# Reading a nanobody's interface with RelE

The target was the bacterial mRNA-degrading endonuclease RelE, the toxin of the RelBE toxin-antitoxin system.

Target sequence: MSFEIIAIDEFQKELKKLLKKYPSLKEEIFQLGNSLMENPKQGKPIGKDCYKIRLQIKSKGKGKSSGGRIITHVFFSGQTVFLLTIYDKSEKENISEVRINELLKKLKI

Starting nanobody, numbered sequentially along the chain: QLQLVESGGGLVQAGGSMRLSCAASRNFFFYSMGWHRQAPGKQRELVAKIKNGDIDYADSVKGRFTISRDNTKNTVYLQMNSLKVEDTAVYYCAAFSLVEGDDYWGQGTQVTVSS

Backbone model:
Amino acid sequence: MSFEIIAIDEFQKELKKLLKKYPSLKEEIFQLGNSLMENPKQGKPIGKDCYKIRLQIKSKGKGKSSGGRIITHVFFSGQTVFLLTIYDKSEKENISEVRINELLKKLKI
Amino acid sequence: QLQLVESGGGLVQAGGSMRLSCAASRNFFFYSMGWHRQAPGKQRELVAKIKNGDIDYADSVKGRFTISRDNTKNTVYLQMNSLKVEDTAVYYCAAFSLVEGDDYWGQGTQVTVSS
Repeated sequence: MSFEIIAIDEFQKELKKLLKKYPSLKEEIFQLGNSLMENPKQGKPIGKDCYKIRLQIKSKGKGKSSGGRIITHVFFSGQTVFLLTIYDKSEKENISEVRINELLKKLKI
Repeated sequence: QLQLVESGGGLVQAGGSMRLSCAASRNFFFYSMGWHRQAPGKQRELVAKIKNGDIDYADSVKGRFTISRDNTKNTVYLQMNSLKVEDTAVYYCAAFSLVEGDDYWGQGTQVTVSS
């Protein structure tokens, strides 16, 4: 059964910023979206049906600091994956539990 | 590149129903998908749009038209009920980028409502 993918306003805002710096990221995100429709529980589970997905940002080159991170929430009963936020690991090491909770409160489910 | 192809238009009697389809060449997760229409001699106007699950309709079609999507088919639909002669127009599918990128339009499909 296929899942719907919804990018919340925070995700769109952050992705727009990253796309200006790293245009190649656009295709990576589209490919991830296709994958999530069929396999919604990707990445490291971080509680509250949220996952942290690692992405390589090809235009940054290769290395541990060149990666991107996406935080998702899987709403199983509604068959929806929410894309909560995206960030460049070189600019932010982790996202706080407080911030994740704030983003979850913005979901209209 | 996102290509949009409309289908389902044609002739229908007033009071009738019709469903338009817009097939996209790939997923449209990061686009506001919508339907616009242009009657002869008039400006193109928004009919309905979906933005991240939020749906908005022109006042003239509220309660009569329903926009929906099937992500597994990369397709957006417009169900048109209780059609009126003034709904006669070319209907265009459109994808407006929610992030950085271009917007895309389909070729249009004619809807003609006869009295």

Every structure and binding effect here was computed, and none was measured.

## Design 1: N52I

We began in the binder's CDR2, where N52I gave weaker predicted binding than the starting design, our first reference. N52 had hydrogen-bonded to the backbone of target A7, which an isoleucine side chain cannot do. The variant could not be placed reliably on the target, so that explanation remained tentative.

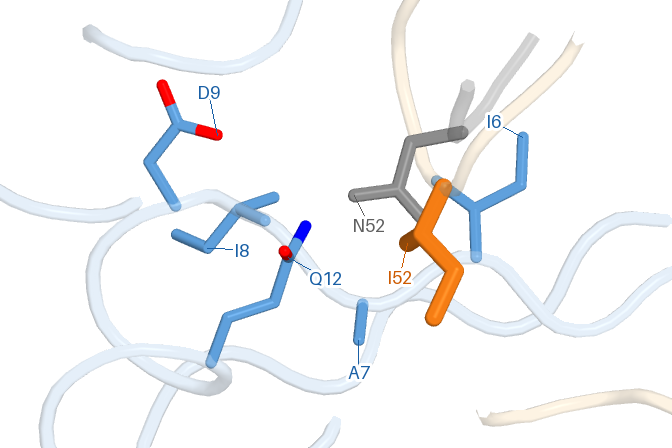
N52I beside target I6, A7 and Q12, with the old side chain in gray, the new one in orange and target residues in blue. Throughout, dashed lines are the polar contacts of just the one model drawn; the text goes by what most predictions agree on, which may be fewer bonds.

## Design 2: R26M

What R26M, in CDR1, did to predicted binding was leave it about as it was. Arginine had formed a salt bridge with target E27 and lain against target F30, and methionine kept only the F30 contact. Elsewhere, binder N71 met target M37, and binder E100 and D102 paired with target K26, perhaps offsetting the loss. We kept R26.

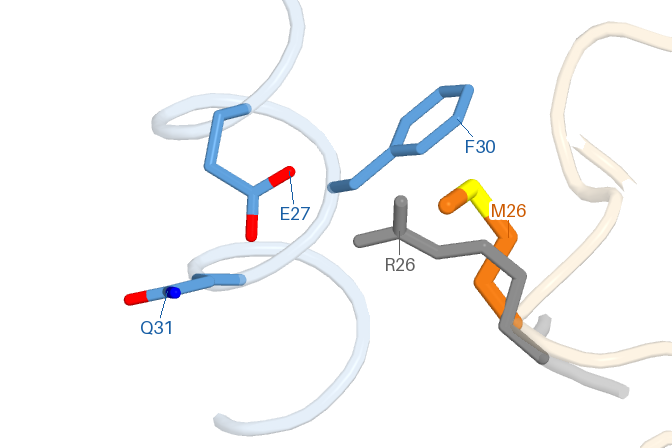
R26M with target E27, F30 and Q31.

## Design 3: R26H

Following R26H, the modelled complex was about equally stable. Histidine also gave up the bridge to target E27 while staying against target F30, and binder E100 and D102 again picked up target K26. So the E27 bridge looked dispensable in this setting, though the reference did not change.

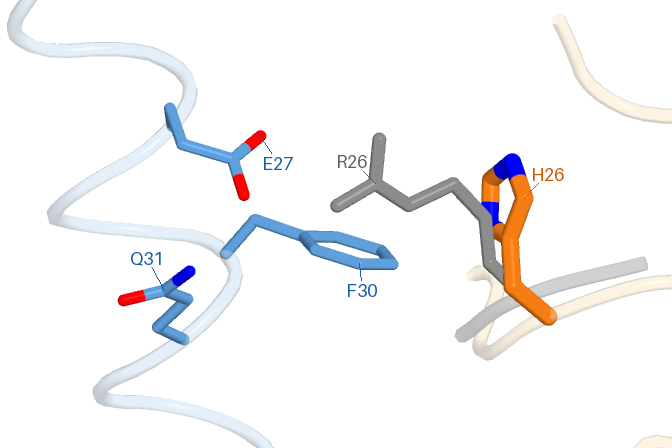
R26H alongside target E27, F30 and Q31.

## Design 4: R26G

Binding-wise, the R26G variant was predicted to be impaired, and it was dropped. No trustworthy arrangement of the complex emerged. Glycine has no side chain to offer either target E27 or F30, and it makes a loop more flexible, so lost packing and a looser CDR1 were both plausible causes.

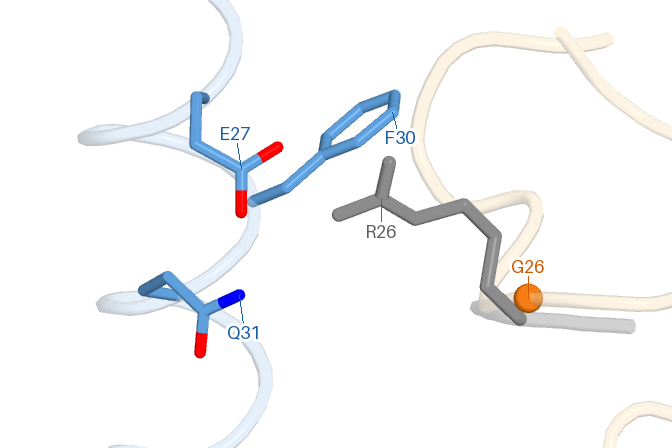
R26G near target E27, F30 and Q31.

## Design 5: N52G

The N52G form of the binder was predicted to grip the target more tightly, and it became the reference. The hydrogen bond to the backbone of target A7 disappeared, and glycine only grazed target I6, while binder E100 gained a salt bridge with target K26.

Now recall N52I. Neither replacement could supply asparagine's side-chain hydrogen bond, yet they went in opposite directions. Room or backbone freedom probably mattered more here than that bond.

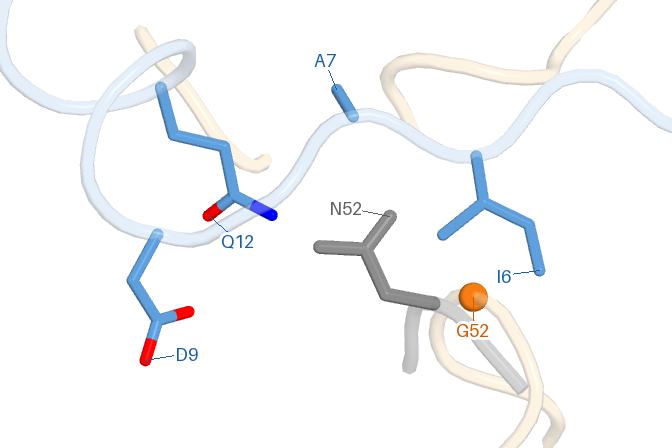
N52G with target I6, A7, D9 and Q12.

## Design 6: N27F

The N27F variant, in CDR1, was predicted to show weaker binding than the reference and was set aside. N27 had rested on target F30 and hydrogen-bonded to its backbone and to target N34. Phenylalanine instead lay against target I5, G33 and M37.

Its neighbours changed too: binder F29 reached target L83, while binder F30 lost target A7 and F11. The new nonpolar contacts apparently did not repay the lost hydrogen bonds and disturbed packing.

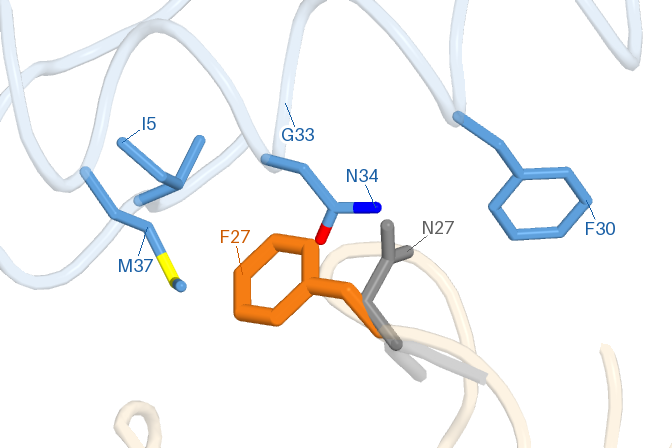
N27F among target I5, F30, G33, N34 and M37.

## Design 7: D102L

What D102L, in CDR3, did to computed binding was leave it essentially as it stood. In the reference, D102 had a salt bridge with target K26, whereas leucine found no lasting partner. Binder F29 gained target L83, while binder L98 lost target Q12 and binder E100 lost target L19. Perhaps the bridge was expendable because E100 already paired with the same lysine. D102 stayed.

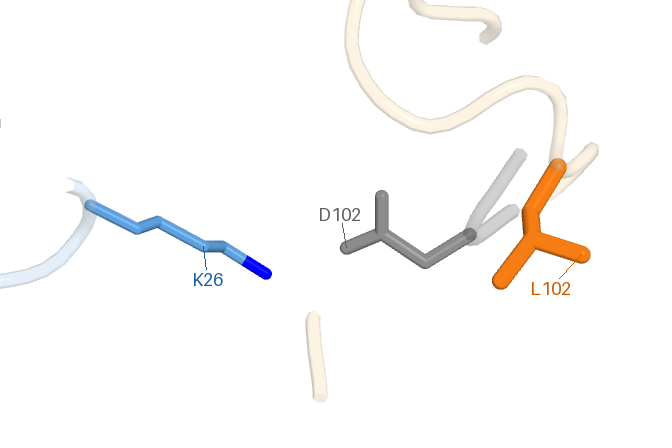
D102L with target K26.

## Design 8: V99D

Following V99D, also in CDR3, the complex was predicted to be far less stable, so valine remained. V99 had nestled against Q12, L15 and L19 along a target helix. The variant had no dependable placement, but the likely problem was the cost of stripping water from a charged group to set it against leucines.

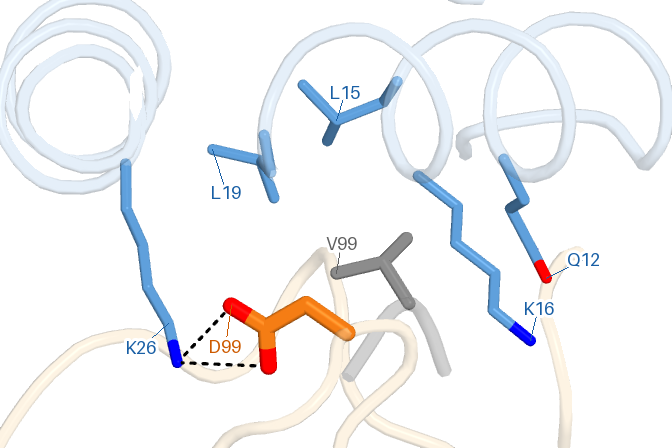
V99D beside target Q12, L15, K16, L19 and K26.

## Design 9: S97D

Binding-wise, the S97D variant was predicted to be improved, and it became the reference, carrying N52G along. Serine had made no consistent contact with the target, whereas aspartate formed a salt bridge with target K26.

Compare that with V99D, in the same loop. There, aspartate had replaced a hydrophobic contact. Here it gave up no contact and reached a positive charge, which probably explained the difference.

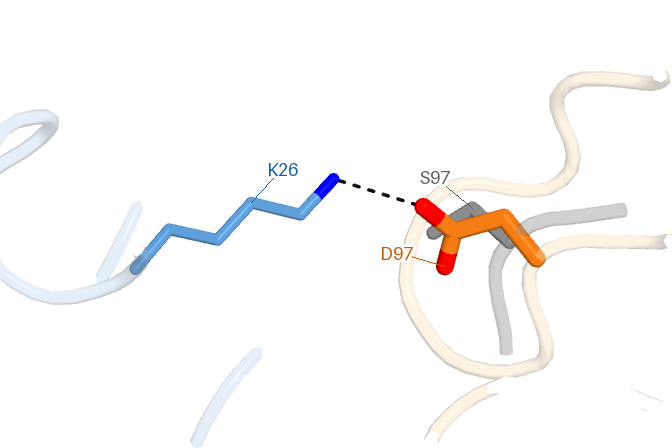
S97D with target K26.

## Design 10: R26V

The R26V form was expected to grip the target far less tightly, and it went no further. Arginine's contacts with target E27 and F30 gave way to a complex too uncertain to interpret. Valine is short and branches next to the backbone, so it may have been unable to reach target F30 as methionine and histidine had.

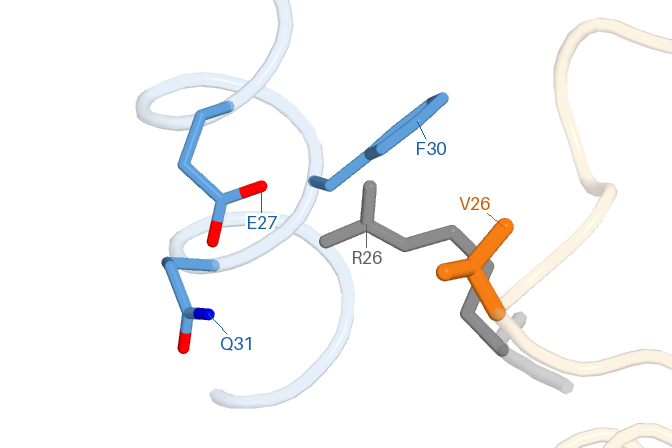
R26V beside target E27, F30 and Q31.

## Design 11: F30E

With F30E, in the binder's own CDR1, predicted binding was far weaker than in the reference. Binder F30 had sat among target A7, F11, L15, I29, F30 and L83, a hydrophobic patch where helices and strands meet. The variant could not be positioned with confidence, but burying a charge there would probably have been costly. The mutation was discarded.

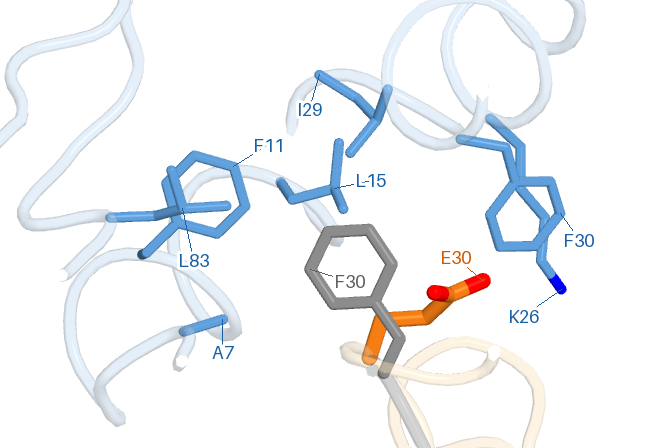
Binder F30E among target A7, F11, L15, I29, F30 and L83.

## Design 12: F29P

What F29P did to predicted binding was weaken it greatly, so the reference stood. Binder F29 had covered target I5 and G33, and the proline variant yielded no reliable structure of the complex. Proline lacks the aromatic ring's reach and restricts the backbone, so it may have both removed packing and distorted CDR1.

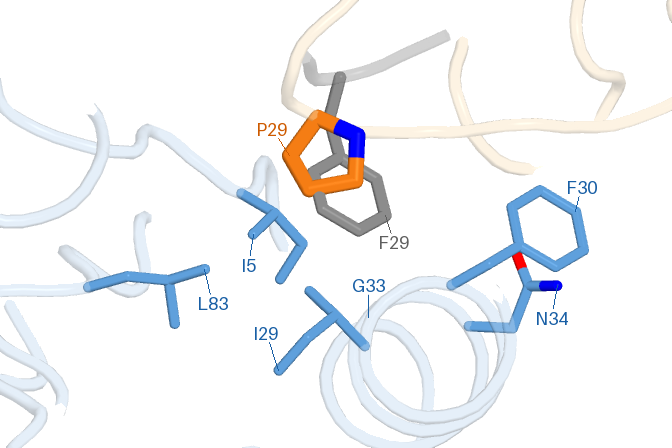
F29P with target I5, I29, F30, G33 and L83.

## Design 13: L98M

Following L98M, in CDR3, the computed complex was less stable, and leucine was retained. L98 had leaned on target Q12, which methionine only brushed. Both side chains are hydrophobic and similar in size, so the difference probably lay in shape, with branched leucine fitting better than the more flexible methionine.

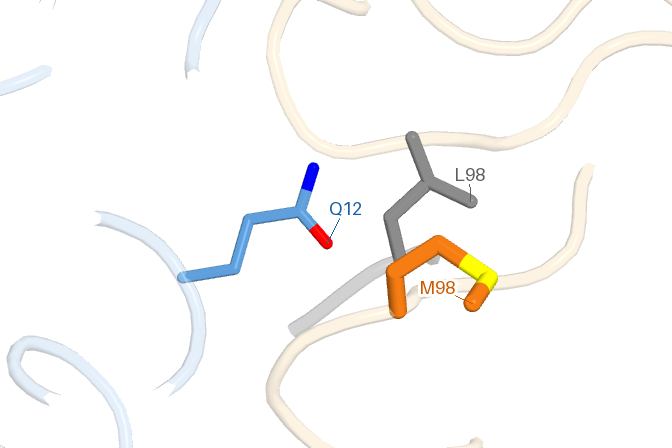
L98M beside target Q12.

## Design 14: Y31W

In terms of predicted binding, the Y31W variant was severely impaired, and it was not kept. Binder Y31, in CDR1, had rested against target F30. Where tryptophan would sit remained unresolved. Its larger ring system may have crowded the site, but there were no dependable contacts to confirm that.

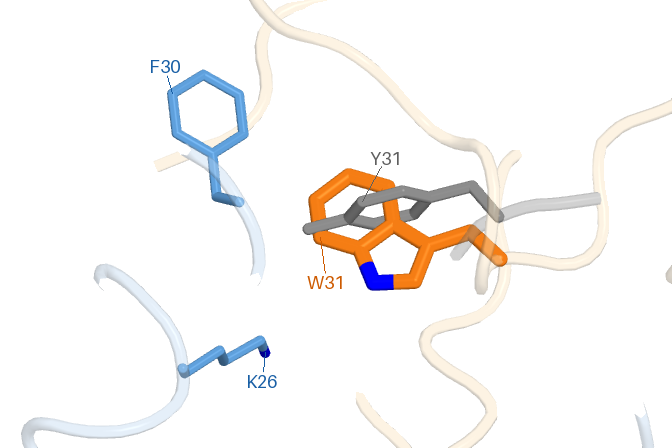
Y31W with target K26 and F30.

## Design 15: G52L

The G52L form was modelled as gripping the target far less tightly, so glycine stayed. G52 had only skimmed target I6, and the leucine variant had no convincing placement. Taken with N52I and N52G, this suggested that bulky hydrophobic side chains did not suit this part of CDR2, beside the target's strand.

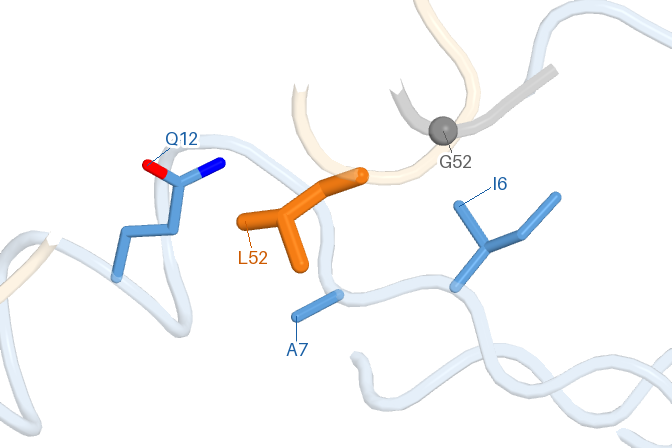
G52L near target I6, A7 and Q12.

## Design 16: F29W

The F29W variant was expected to show binding on par with the reference, which remained in place. Tryptophan kept phenylalanine's contacts with target I5 and G33, added target I29, F30, M37 and L83, and hydrogen-bonded to the backbone of target F30.

Why no predicted gain? Binder N27 lost its hydrogen bonds to that same backbone and to target N34, although it reached target M37. Binder F30, meanwhile, exchanged target A7 for K26. The gains and losses appeared to cancel.

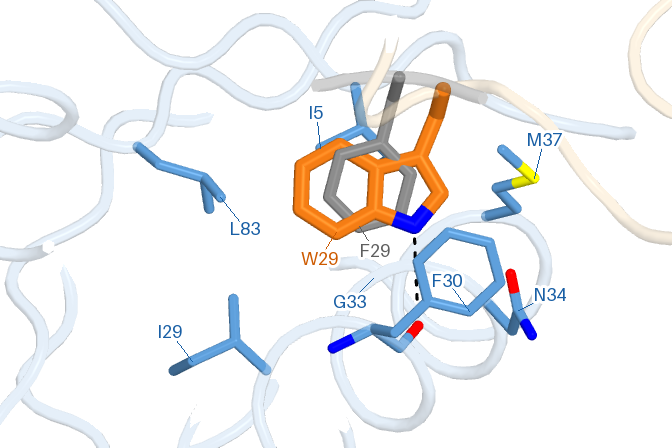
F29W among target I5, I29, F30, G33, N34, M37 and L83.

## Design 17: R26Y

What R26Y did to modelled binding was weaken it sharply, and arginine stayed. Tyrosine lost the salt bridge with target E27 but still lay against target F30. Methionine and histidine had done the same without a penalty, albeit on an earlier reference and with gains elsewhere. The contacts at this position therefore did not explain so large a drop.

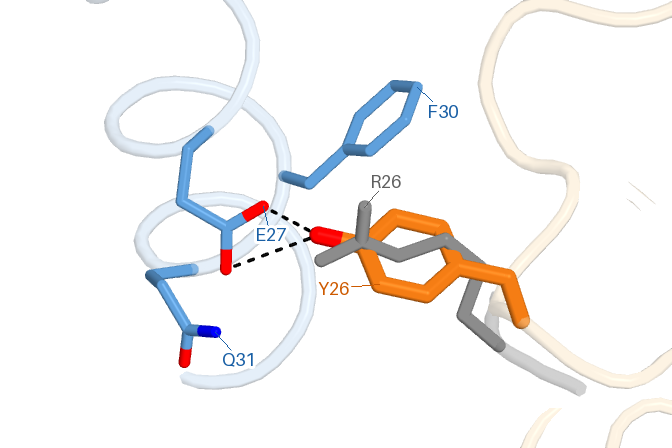
R26Y with target E27, F30 and Q31.

## Design 18: F30V

Following F30V in the binder, the complex was predicted to be about as stable as before, and the reference was unchanged. Of the broad hydrophobic patch that phenylalanine had touched, valine kept only target F30, while binder F29 gained target L83. Evidently the large ring was not essential, and a small nonpolar side chain could serve where glutamate had not.

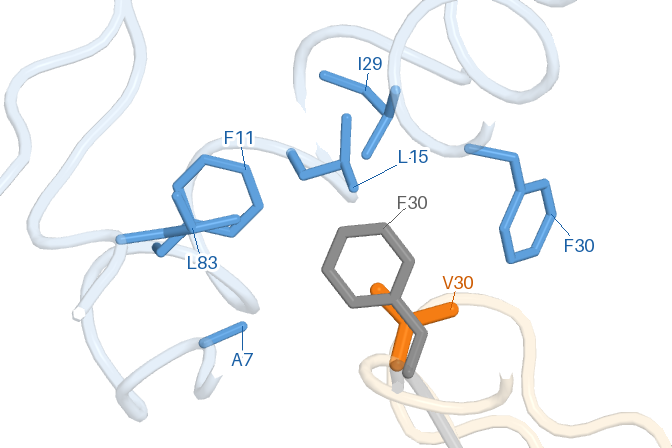
Binder F30V with target A7, F11, L15, I29, F30 and L83.

## Design 19: F30L

Binding-wise, the binder's F30L variant was predicted to be greatly improved, and it became the reference. Leucine kept target L15 and F30, added target K26, and let go of target A7, F11, I29 and L83. Binder F29 gained target L83, while binder N27 stopped resting on target F30 but kept its hydrogen bonds.

Leucine may have offered a useful middle size, reaching farther than valine while leaving its neighbours more room than phenylalanine. The new F29 contact was unlikely to be the whole story, since it had also appeared with valine.

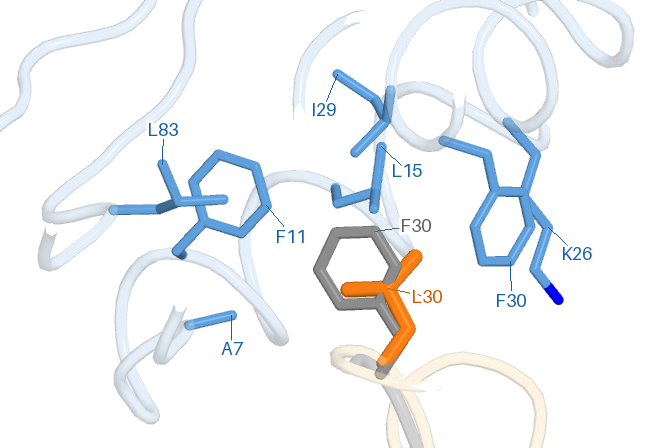
Binder F30L among target A7, F11, L15, K26, I29, F30 and L83.

## The resulting nanobody

The best design of the series carried F30L, N52G and S97D. It ranked far above the start in predicted binding, and its interface was modelled with confidence.

Final sequence: QLQLVESGGGLVQAGGSMRLSCAASRNFFLYSMGWHRQAPGKQRELVAKIKGGDIDYADSVKGRFTISRDNTKNTVYLQMNSLKVEDTAVYYCAAFDLVEGDDYWGQGTQVTVSS

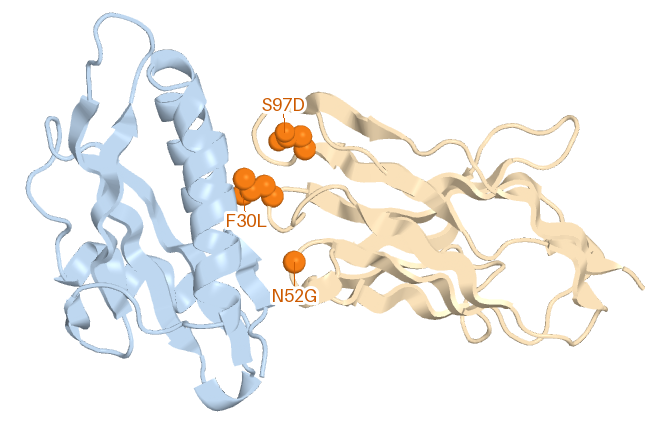
The whole final complex, with RelE in pale blue, the nanobody in pale orange and the side chains that differ from the start as orange spheres.

## What RelE asked of a binder

So what did the predictions favor? In CDR1, they favored well-fitted hydrophobic side chains around target F30. Binder F29 covered that residue along with target I5, I29, G33 and L83, and tryptophan there brought no net benefit. Leucine was the best residue tried at binder position 30. Flanking these, the preferred residues were N27, hydrogen-bonding to the target helix, and Y31, against target F30. At binder position 26, arginine paired with target E27, though methionine and histidine were tolerated in the starting design.

In CDR3, the predictions favored acidic side chains within reach of target K26, supplied by D97 and E100, and branched nonpolar ones, L98 and V99, against the helix bearing target Q12 and L15. In CDR2, glycine was preferred at position 52. Framework residues R69 and N71 made polar contacts with target E4, but their importance was never tested.

The predictions argued against an acidic residue at binder position 30 or 99, bulky hydrophobic residues at 27 or 52, proline at 29, tryptophan at 31, methionine at 98, and glycine, valine or tyrosine at 26. Overall, they favored side chains whose shape and charge suited the site, even when another residue touched more of the target.